# A nanobody on the surface of a NERD domain-containing protein

The nanobody in this study covers a mixed surface on a NERD domain-containing protein: several strands, parts of the neighbouring helices and nearby loops, with charged side chains set among nonpolar ones. All structures and binding effects described here are computed, and none has been measured.

Target sequence: MANGIGTLAEKSLHAGIKAWYGRPGDQFEVAVDGFVIDIVRGGQLIEIQTGNFGAMKRKLPRLLENHELLLLYPVAAEKWIVRQTAVGEPVSRRKSPKRGQIADVFRELVYIPHLLAHPHLTIGVLLTQQEEILRDDGQGSWRRKRWSIYDRRLLEVVQMETFAAPVDFLRLLPGDLVRPFTNKQLAAALHIRPNLAQRMTYTLSRCQALQITGKQGNAYLFER

Starting nanobody: EVQLLESGGGEVQPGGSLRLSCAASGFTISTTIISWYRQAPGKQREWVSEINDQGRTIYAESVKGRFTISRDNAKNTLYLQMSSLRAEDTAVYYCAKLLVGASSGNSLHWGQGTLVTVKP

A model of the two together, with the target as the first chain:
Amino acid sequence: MANGIGTLAEKSLHAGIKAWYGRPGDQFEVAVDGFVIDIVRGGQLIEIQTGNFGAMKRKLPRLLENHELLLLYPVAAEKWIVRQTAVGEPVSRRKSPKRGQIADVFRELVYIPHLLAHPHLTIGVLLTQQEEILRDDGQGSWRRKRWSIYDRRLLEVVQMETFAAPVDFLRLLPGDLVRPFTNKQLAAALHIRPNLAQRMTYTLSRCQALQITGKQGNAYLFER
Amino acid sequence: EVQLLESGGGEVQPGGSLRLSCAASGFTISTTIISWYRQAPGKQREWVSEINDQGRTIYAESVKGRFTISRDNAKNTLYLQMSSLRAEDTAVYYCAKLLVGASSGNSLHWGQGTLVTVKP
Repeated sequence: MANGIGTLAEKSLHAGIKAWYGRPGDQFEVAVDGFVIDIVRGGQLIEIQTGNFGAMKRKLPRLLENHELLLLYPVAAEKWIVRQTAVGEPVSRRKSPKRGQIADVFRELVYIPHLLAHPHLTIGVLLTQQEEILRDDGQGSWRRKRWSIYDRRLLEVVQMETFAAPVDFLRLLPGDLVRPFTNKQLAAALHIRPNLAQRMTYTLSRCQALQITGKQGNAYLFER
Repeated sequence: EVQLLESGGGEVQPGGSLRLSCAASGFTISTTIISWYRQAPGKQREWVSEINDQGRTIYAESVKGRFTISRDNAKNTLYLQMSSLRAEDTAVYYCAKLLVGASSGNSLHWGQGTLVTVKP
């Protein structure tokens, strides 16, 4: 299995969200159209994805053809870094200064912009409190010389927001954002990195929630 | 304090119609995900329909085309319009609000329920 930022290093987070969102009468881990679905509730499919939306480019269109689908994406609004020995004994626990926000979902939505307008797709973004578990096991990346990510755990879901159509994402834009705006202005207004603002405007332009209306120097201007 | 009070249940003939109401207090109904569930005698509670904070509605296959969920934001009330009722629709009907802050296994705050009986 790959090390460093591994796709399976979030098994506890995925399981925690499934347990949190699960309700009486749900079916779990059900085969639908050749895929295993986390939760089936009546006729609705519910998928919990902690990342890697690009890998869903074949799965999502197949499922959306005949099914309502809620895609749940967790964001670490607050997280604690927990360091453990190689055998899981506690070493330290410290709160990270990093704070995630709803807009972080665009780290992944950038890979499926054309699907956001699909009438059967709803995106659910969960603001969560999480623990990021690191172990000294010799399998770290060069950025974490002695520590590698072992797992992530759900502590609490503090907020959930849904987006059923591209226009719904426009509520993430601050009311005082100038019109039209550049990526730099958007990044400043949301207190996010420029790369995330670029992903937002790319995605929202591709699903026609934003329009490119001109340029200011070399920067595109966007309008709602 | 969050409260959900269902009403409108009763006896009805097959093919008949009923409208259920769920009066909500302690929160604003339009800012949350809110659902109808039902529980037939001897069975587990099952999901019927849901309306999300953006107004999108979804339905269980067994009721699609016959039931309509809606809300009146001014009255802070959720509705379930049921038509073409069948004997298998006999159940206690509950409204339920998504509850954030719970750890696991119980993400819903439940109302008290209202009984719907469809005579054979």

Residues are numbered sequentially along each chain, not by an antibody convention. Each design is compared with the parent sequence, meaning the best one so far, and every mutation is in the binder.

## 1. Positions 56, 102 and 108

This design combines R to H at position 56 in CDR2 with A to G at position 102 and L to V at position 108 in CDR3. The original residues rest on target A164, graze target W20 and lie against target R23, respectively. It underperforms badly in silico. No reliable binding pose emerges, and the three effects cannot be separated.

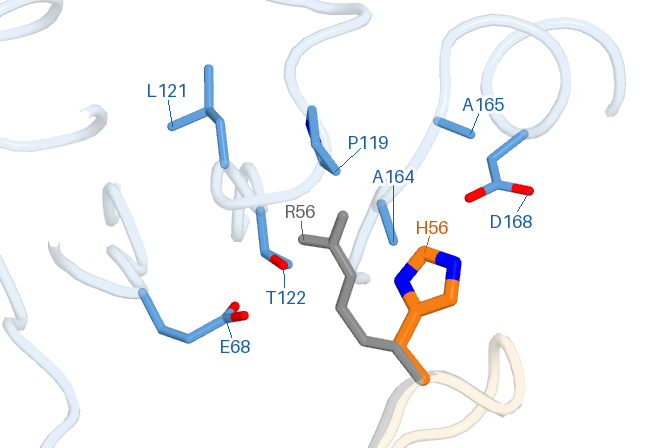
R to H at position 56, overlaid on the parent's pose near target E68, P119 and A164, with the old side chain gray, the new one orange and the target blue. Only one of the repeated predictions is pictured each time, with dashes for its possible hydrogen bonds; a bond that most other predictions lack is treated as absent in the text.

## 2. Positions 33, 58 and 98

The mutations are I to M at position 33, I to N at position 58 and L to E at position 98, one in each CDR. Binder I33 touches target M160, I58 meets target Q44 and E68, and L98 spans target W20 and M160. The design comes out far behind in the prediction, its placement uncertain. Losing nonpolar packing may contribute, although no mutation is isolated.

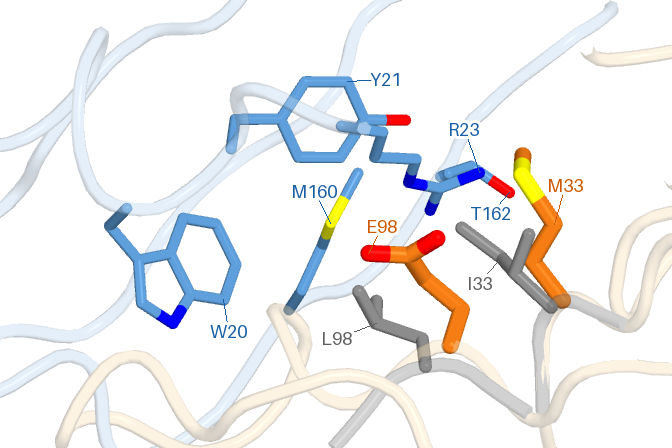
L to E at position 98 and I to M at position 33, overlaid on the parent's pose near target W20 and M160.

## 3. Position 105

G to L at position 105 adds a side chain where CDR3 brushes target A19 and W20. The modelled interaction gets weaker. The complex is poorly defined, so it is only an inference that the loop needs glycine's smallness or flexibility.

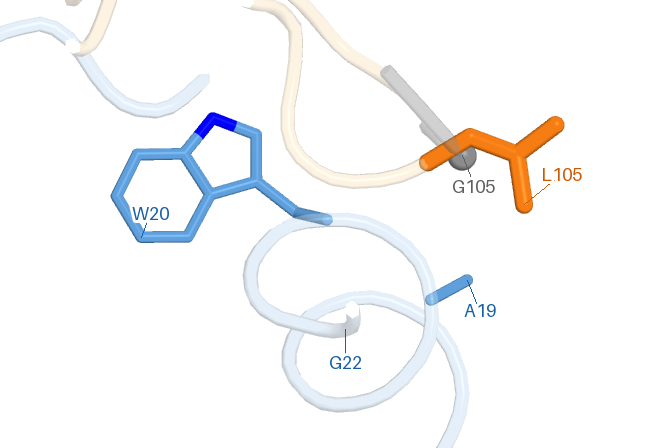
G to L at position 105, with target A19, W20 and G22.

## 4. Position 108

L to D at position 108 puts an acid in place of the CDR3 leucine lying against target R23. This is expected to hurt greatly, and no dependable pose results. Opposite charge is apparently a poor substitute for packing along the arginine side chain.

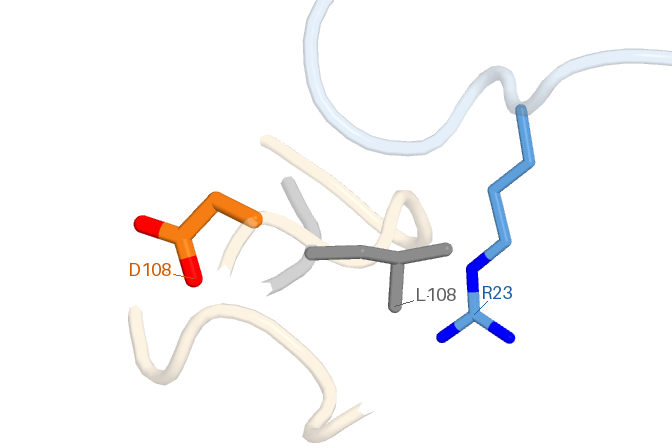
L to D at position 108, overlaid on the parent's pose beside target R23.

## 5. Position 107

S to F at position 107 replaces a CDR3 serine that nestles against target W20 and hydrogen-bonds to its backbone. The design scores far below the parent sequence and has no settled placement. Phenylalanine lacks the hydroxyl, and its ring may crowd the target backbone.

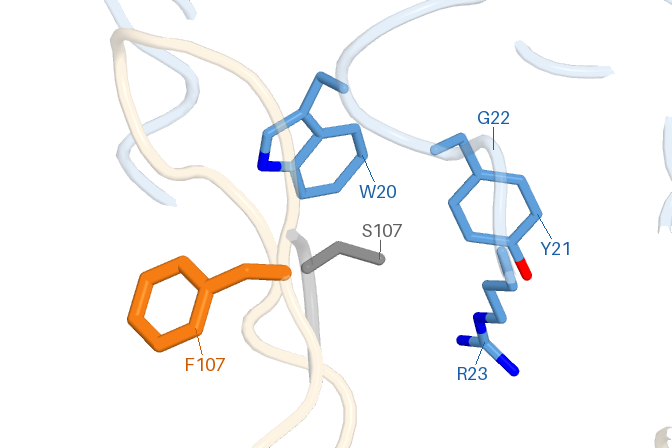
S to F at position 107, overlaid on the parent's pose near target W20 through R23.

## 6. Position 101

G to F at position 101 alters the CDR3 glycine whose backbone hydrogen-bonds to that of target V157. The modelled interaction gets much weaker, and its geometry is uncertain. Close approach between backbones plausibly leaves little room for a ring.

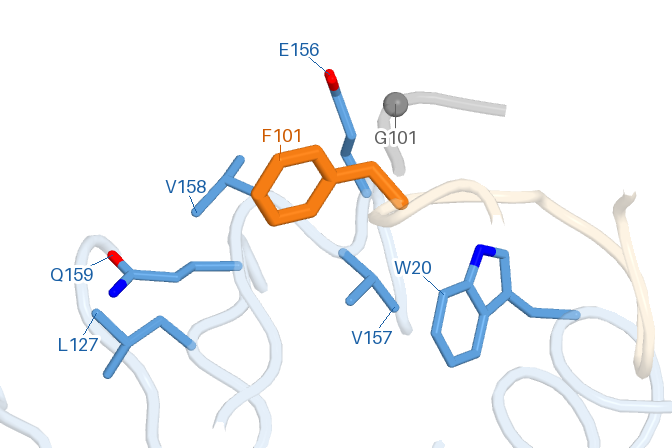
G to F at position 101, overlaid on the parent's pose near target W20 and V157.

## 7. Position 107

S to L at position 107 offers an aliphatic side chain where serine bonds to the backbone of target W20. In the prediction it comes out far behind, without a trustworthy pose. Like phenylalanine, leucine cannot supply a side-chain hydrogen bond, which may explain both results.

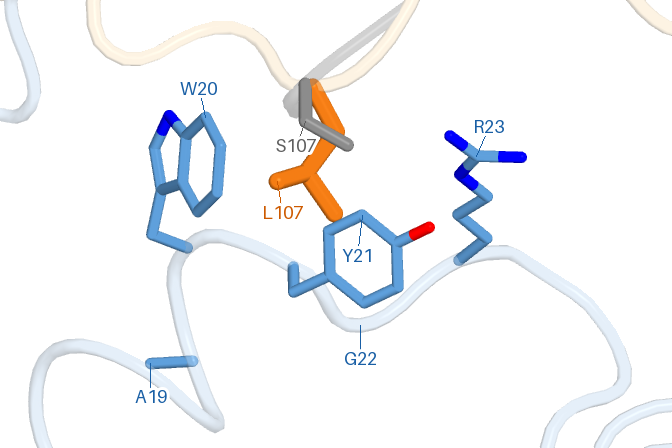
S to L at position 107, overlaid on the parent's pose near target A19 through R23.

## 8. Positions 59, 100 and 103

Y to Q at position 59 accompanies V to W at position 100 and S to M at position 103. Binder Y59 has no persistent target contact; in CDR3, V100 rests on target V158 and Q159, and S103 skims target W20. The combination underperforms severely in silico. With the complex unresolved, contacts cannot identify the cause.

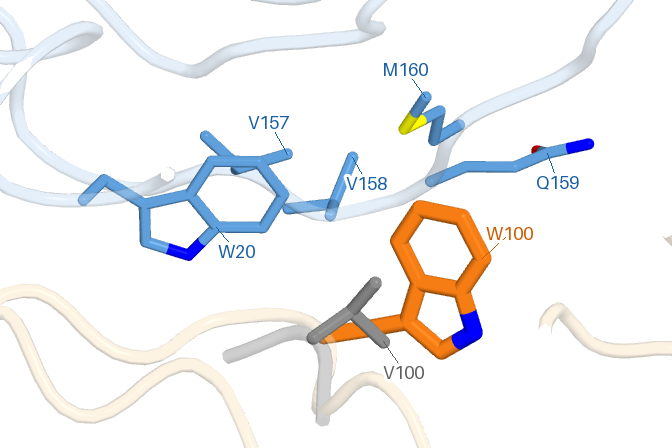
V to W at position 100, with target W20 and V157 through M160.

## 9. Positions 35, 53 and 101

Here S to M at position 35 joins D to I at position 53 and G to H at position 101. Binder S35 lightly touches target R23, and G101 pairs with the backbone of target V157. Binder D53 hydrogen-bonds to target T162 and forms a salt bridge with R171, but sits near the like-charged E161.

The design scores far below the parent sequence, with no convincing pose. Any relief of repulsion may be outweighed by lost polar bonds or added bulk.

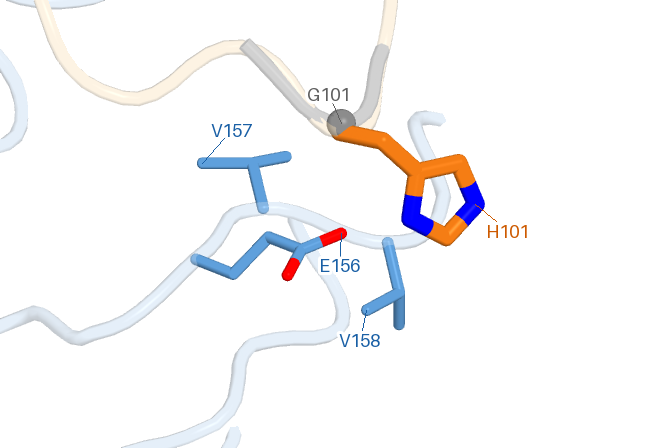
G to H at position 101, with target E156, V157 and V158.

## 10. Position 56

R to K at position 56 retains the positive charge of a CDR2 residue resting on target A164. The design outperforms by a wide margin in silico and becomes the parent sequence.

Lysine keeps that contact and adds a salt bridge to target E68, with hydrogen bonds to T122 and the backbone of P119. Its compact ammonium group probably fits among these acceptors better than arginine's broad guanidinium. Elsewhere, binder Q44 meets target P24, and binder D53 loses its close charge opposition with target E161.

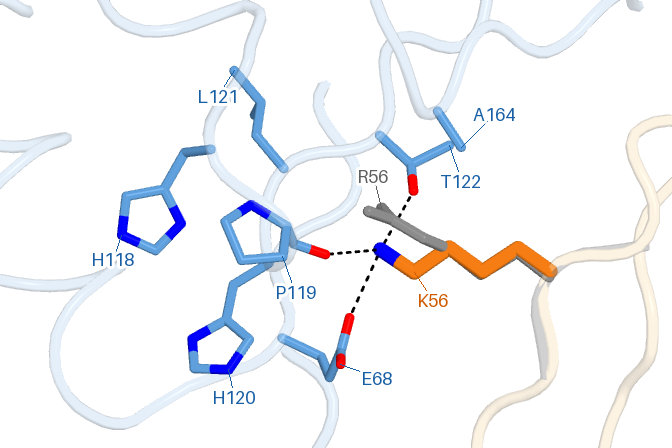
R to K at position 56, with target E68, P119, T122 and A164.

## 11. Positions 100, 104 and 107

CDR3 receives V to W at position 100, S to V at position 104 and S to V at position 107. On the target, the old residues respectively cover V157 through Q159, graze A19 and W20, and bond to the W20 backbone. The set is expected to hurt substantially. Its pose is indeterminate, though bulk at 100 and the missing hydroxyl at 107 are both possible causes.

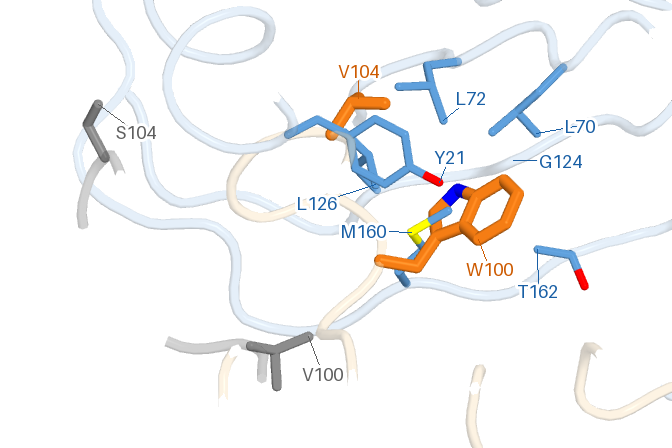
V to W at position 100 and S to V at position 104, overlaid on the parent's pose, with target Y21, L70, M160 and T162.

## 12. Position 107

S to M at position 107 substitutes a flexible, unbranched chain for the serine bonded to target W20. The modelled interaction gets far weaker, with no clear docking arrangement. Flexibility seemingly cannot compensate for a lost hydrogen bond.

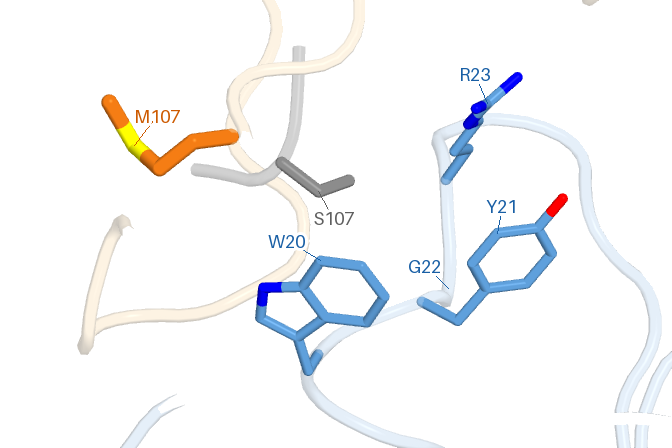
S to M at position 107, with target W20 through R23.

## 13. Position 100

V to W at position 100 now stands alone, enlarging the residue that lies on target V157 through Q159. It comes out far behind in the prediction. Tryptophan reaches target W20, V158, Q159 and M160, so the contacts do not readily explain the loss. Accommodating the ring may strain CDR3.

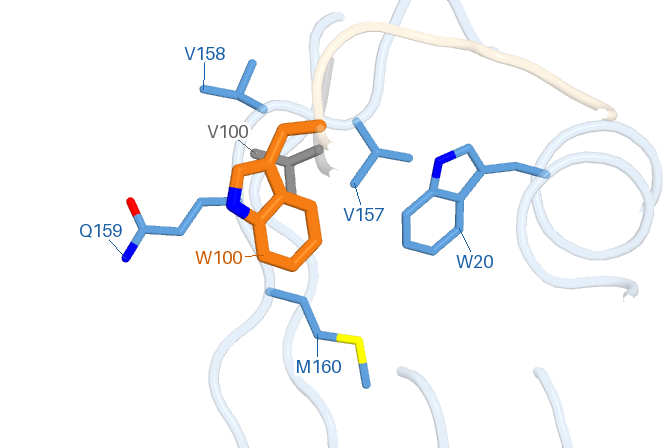
V to W at position 100, with target W20, V158, Q159 and M160.

## 14. Position 54

Q to S at position 54 shortens a CDR2 residue that touches target D168 and hydrogen-bonds to target R171. The mutation is expected to help and is carried forward. Serine bonds instead to target T162, through both backbone and side chain, while binder D53 settles against target E161 and T162. The contact between binder Q44 and target P24 disappears. A smaller residue may let CDR2 sit closer to the strand.

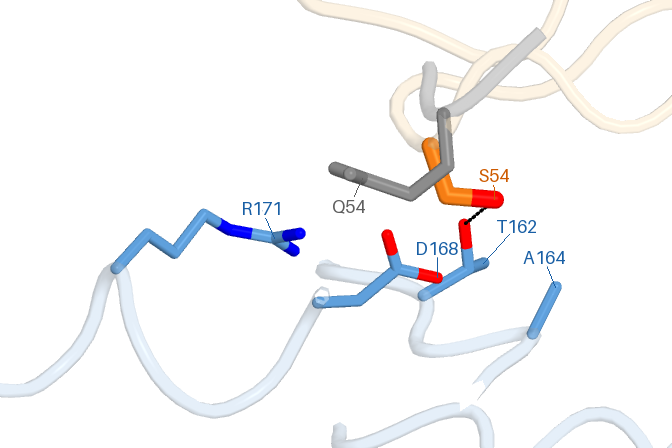
Q to S at position 54, with target T162, D168 and R171.

## 15. Positions 52, 104 and 107

N to F at position 52 comes with S to P at position 104 and S to N at position 107. Binder N52 touches and hydrogen-bonds to target T162, S104 has no lasting contact, and S107 bonds to target R23 and the W20 backbone. The design scores above the parent sequence and replaces it.

Phenylalanine lies against target L70 and T162, proline meets target A19, and asparagine bonds to the backbones of target W20 and Y21. Binder S35 gains a hydrogen bond to target R23, while losses include binder K56's bond to target T122 and L98's contact with target M160. New packing alongside a polar residue at 107 plausibly helps, but no single mutation can take the credit.

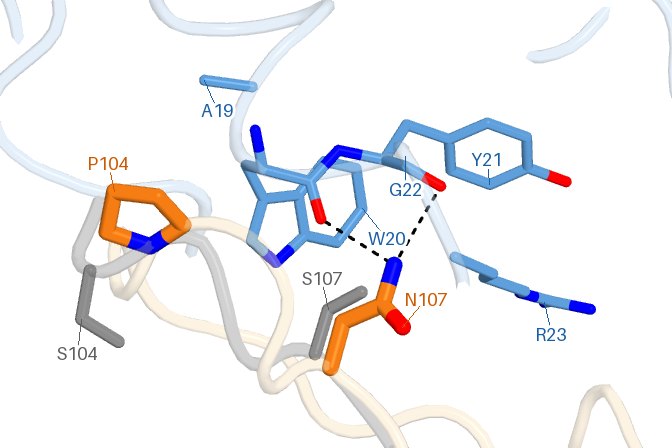
S to N at position 107 and S to P at position 104, with target A19, W20 and Y21.

## What the target wants

The best design is design 15, carrying F52, S54, K56, P104 and N107. It comes out far ahead of the starting nanobody in the prediction.

Final sequence: EVQLLESGGGEVQPGGSLRLSCAASGFTISTTIISWYRQAPGKQREWVSEIFDSGKTIYAESVKGRFTISRDNAKNTLYLQMSSLRAEDTAVYYCAKLLVGASPGNNLHWGQGTLVTVKP

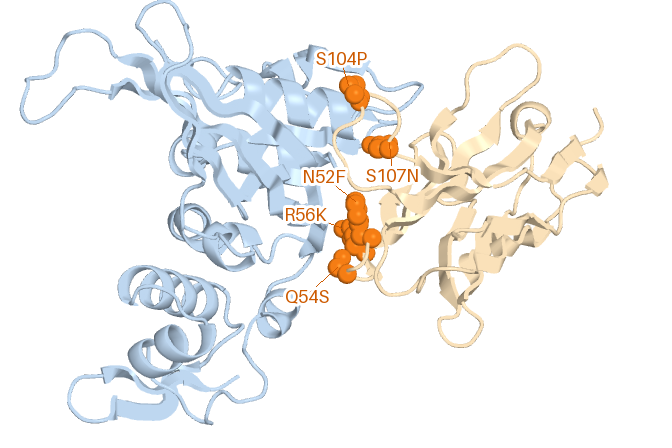
The final complex, with the target pale blue, the binder pale orange and side chains that differ from the start as orange spheres.

In CDR2, the predictions favor lysine at 56 facing target E68 and a small polar residue at 54 beside target T162. The best design also keeps an acid at 53 opposite target R171 and accommodates an aromatic ring at 52.

In CDR3, they favor compact valine at 100, glycines at 101 and 105, a small hydrogen-bonding side chain at 107 for the target W20 backbone, and leucine at 108 against target R23. Nonpolar residues at 33, 58 and 98 appear worth keeping, though they are tested only together. The predictions disfavor bulk at 100, 101 or 105, nonpolar replacements at 107, and aspartate at 108, even with a positive charge nearby.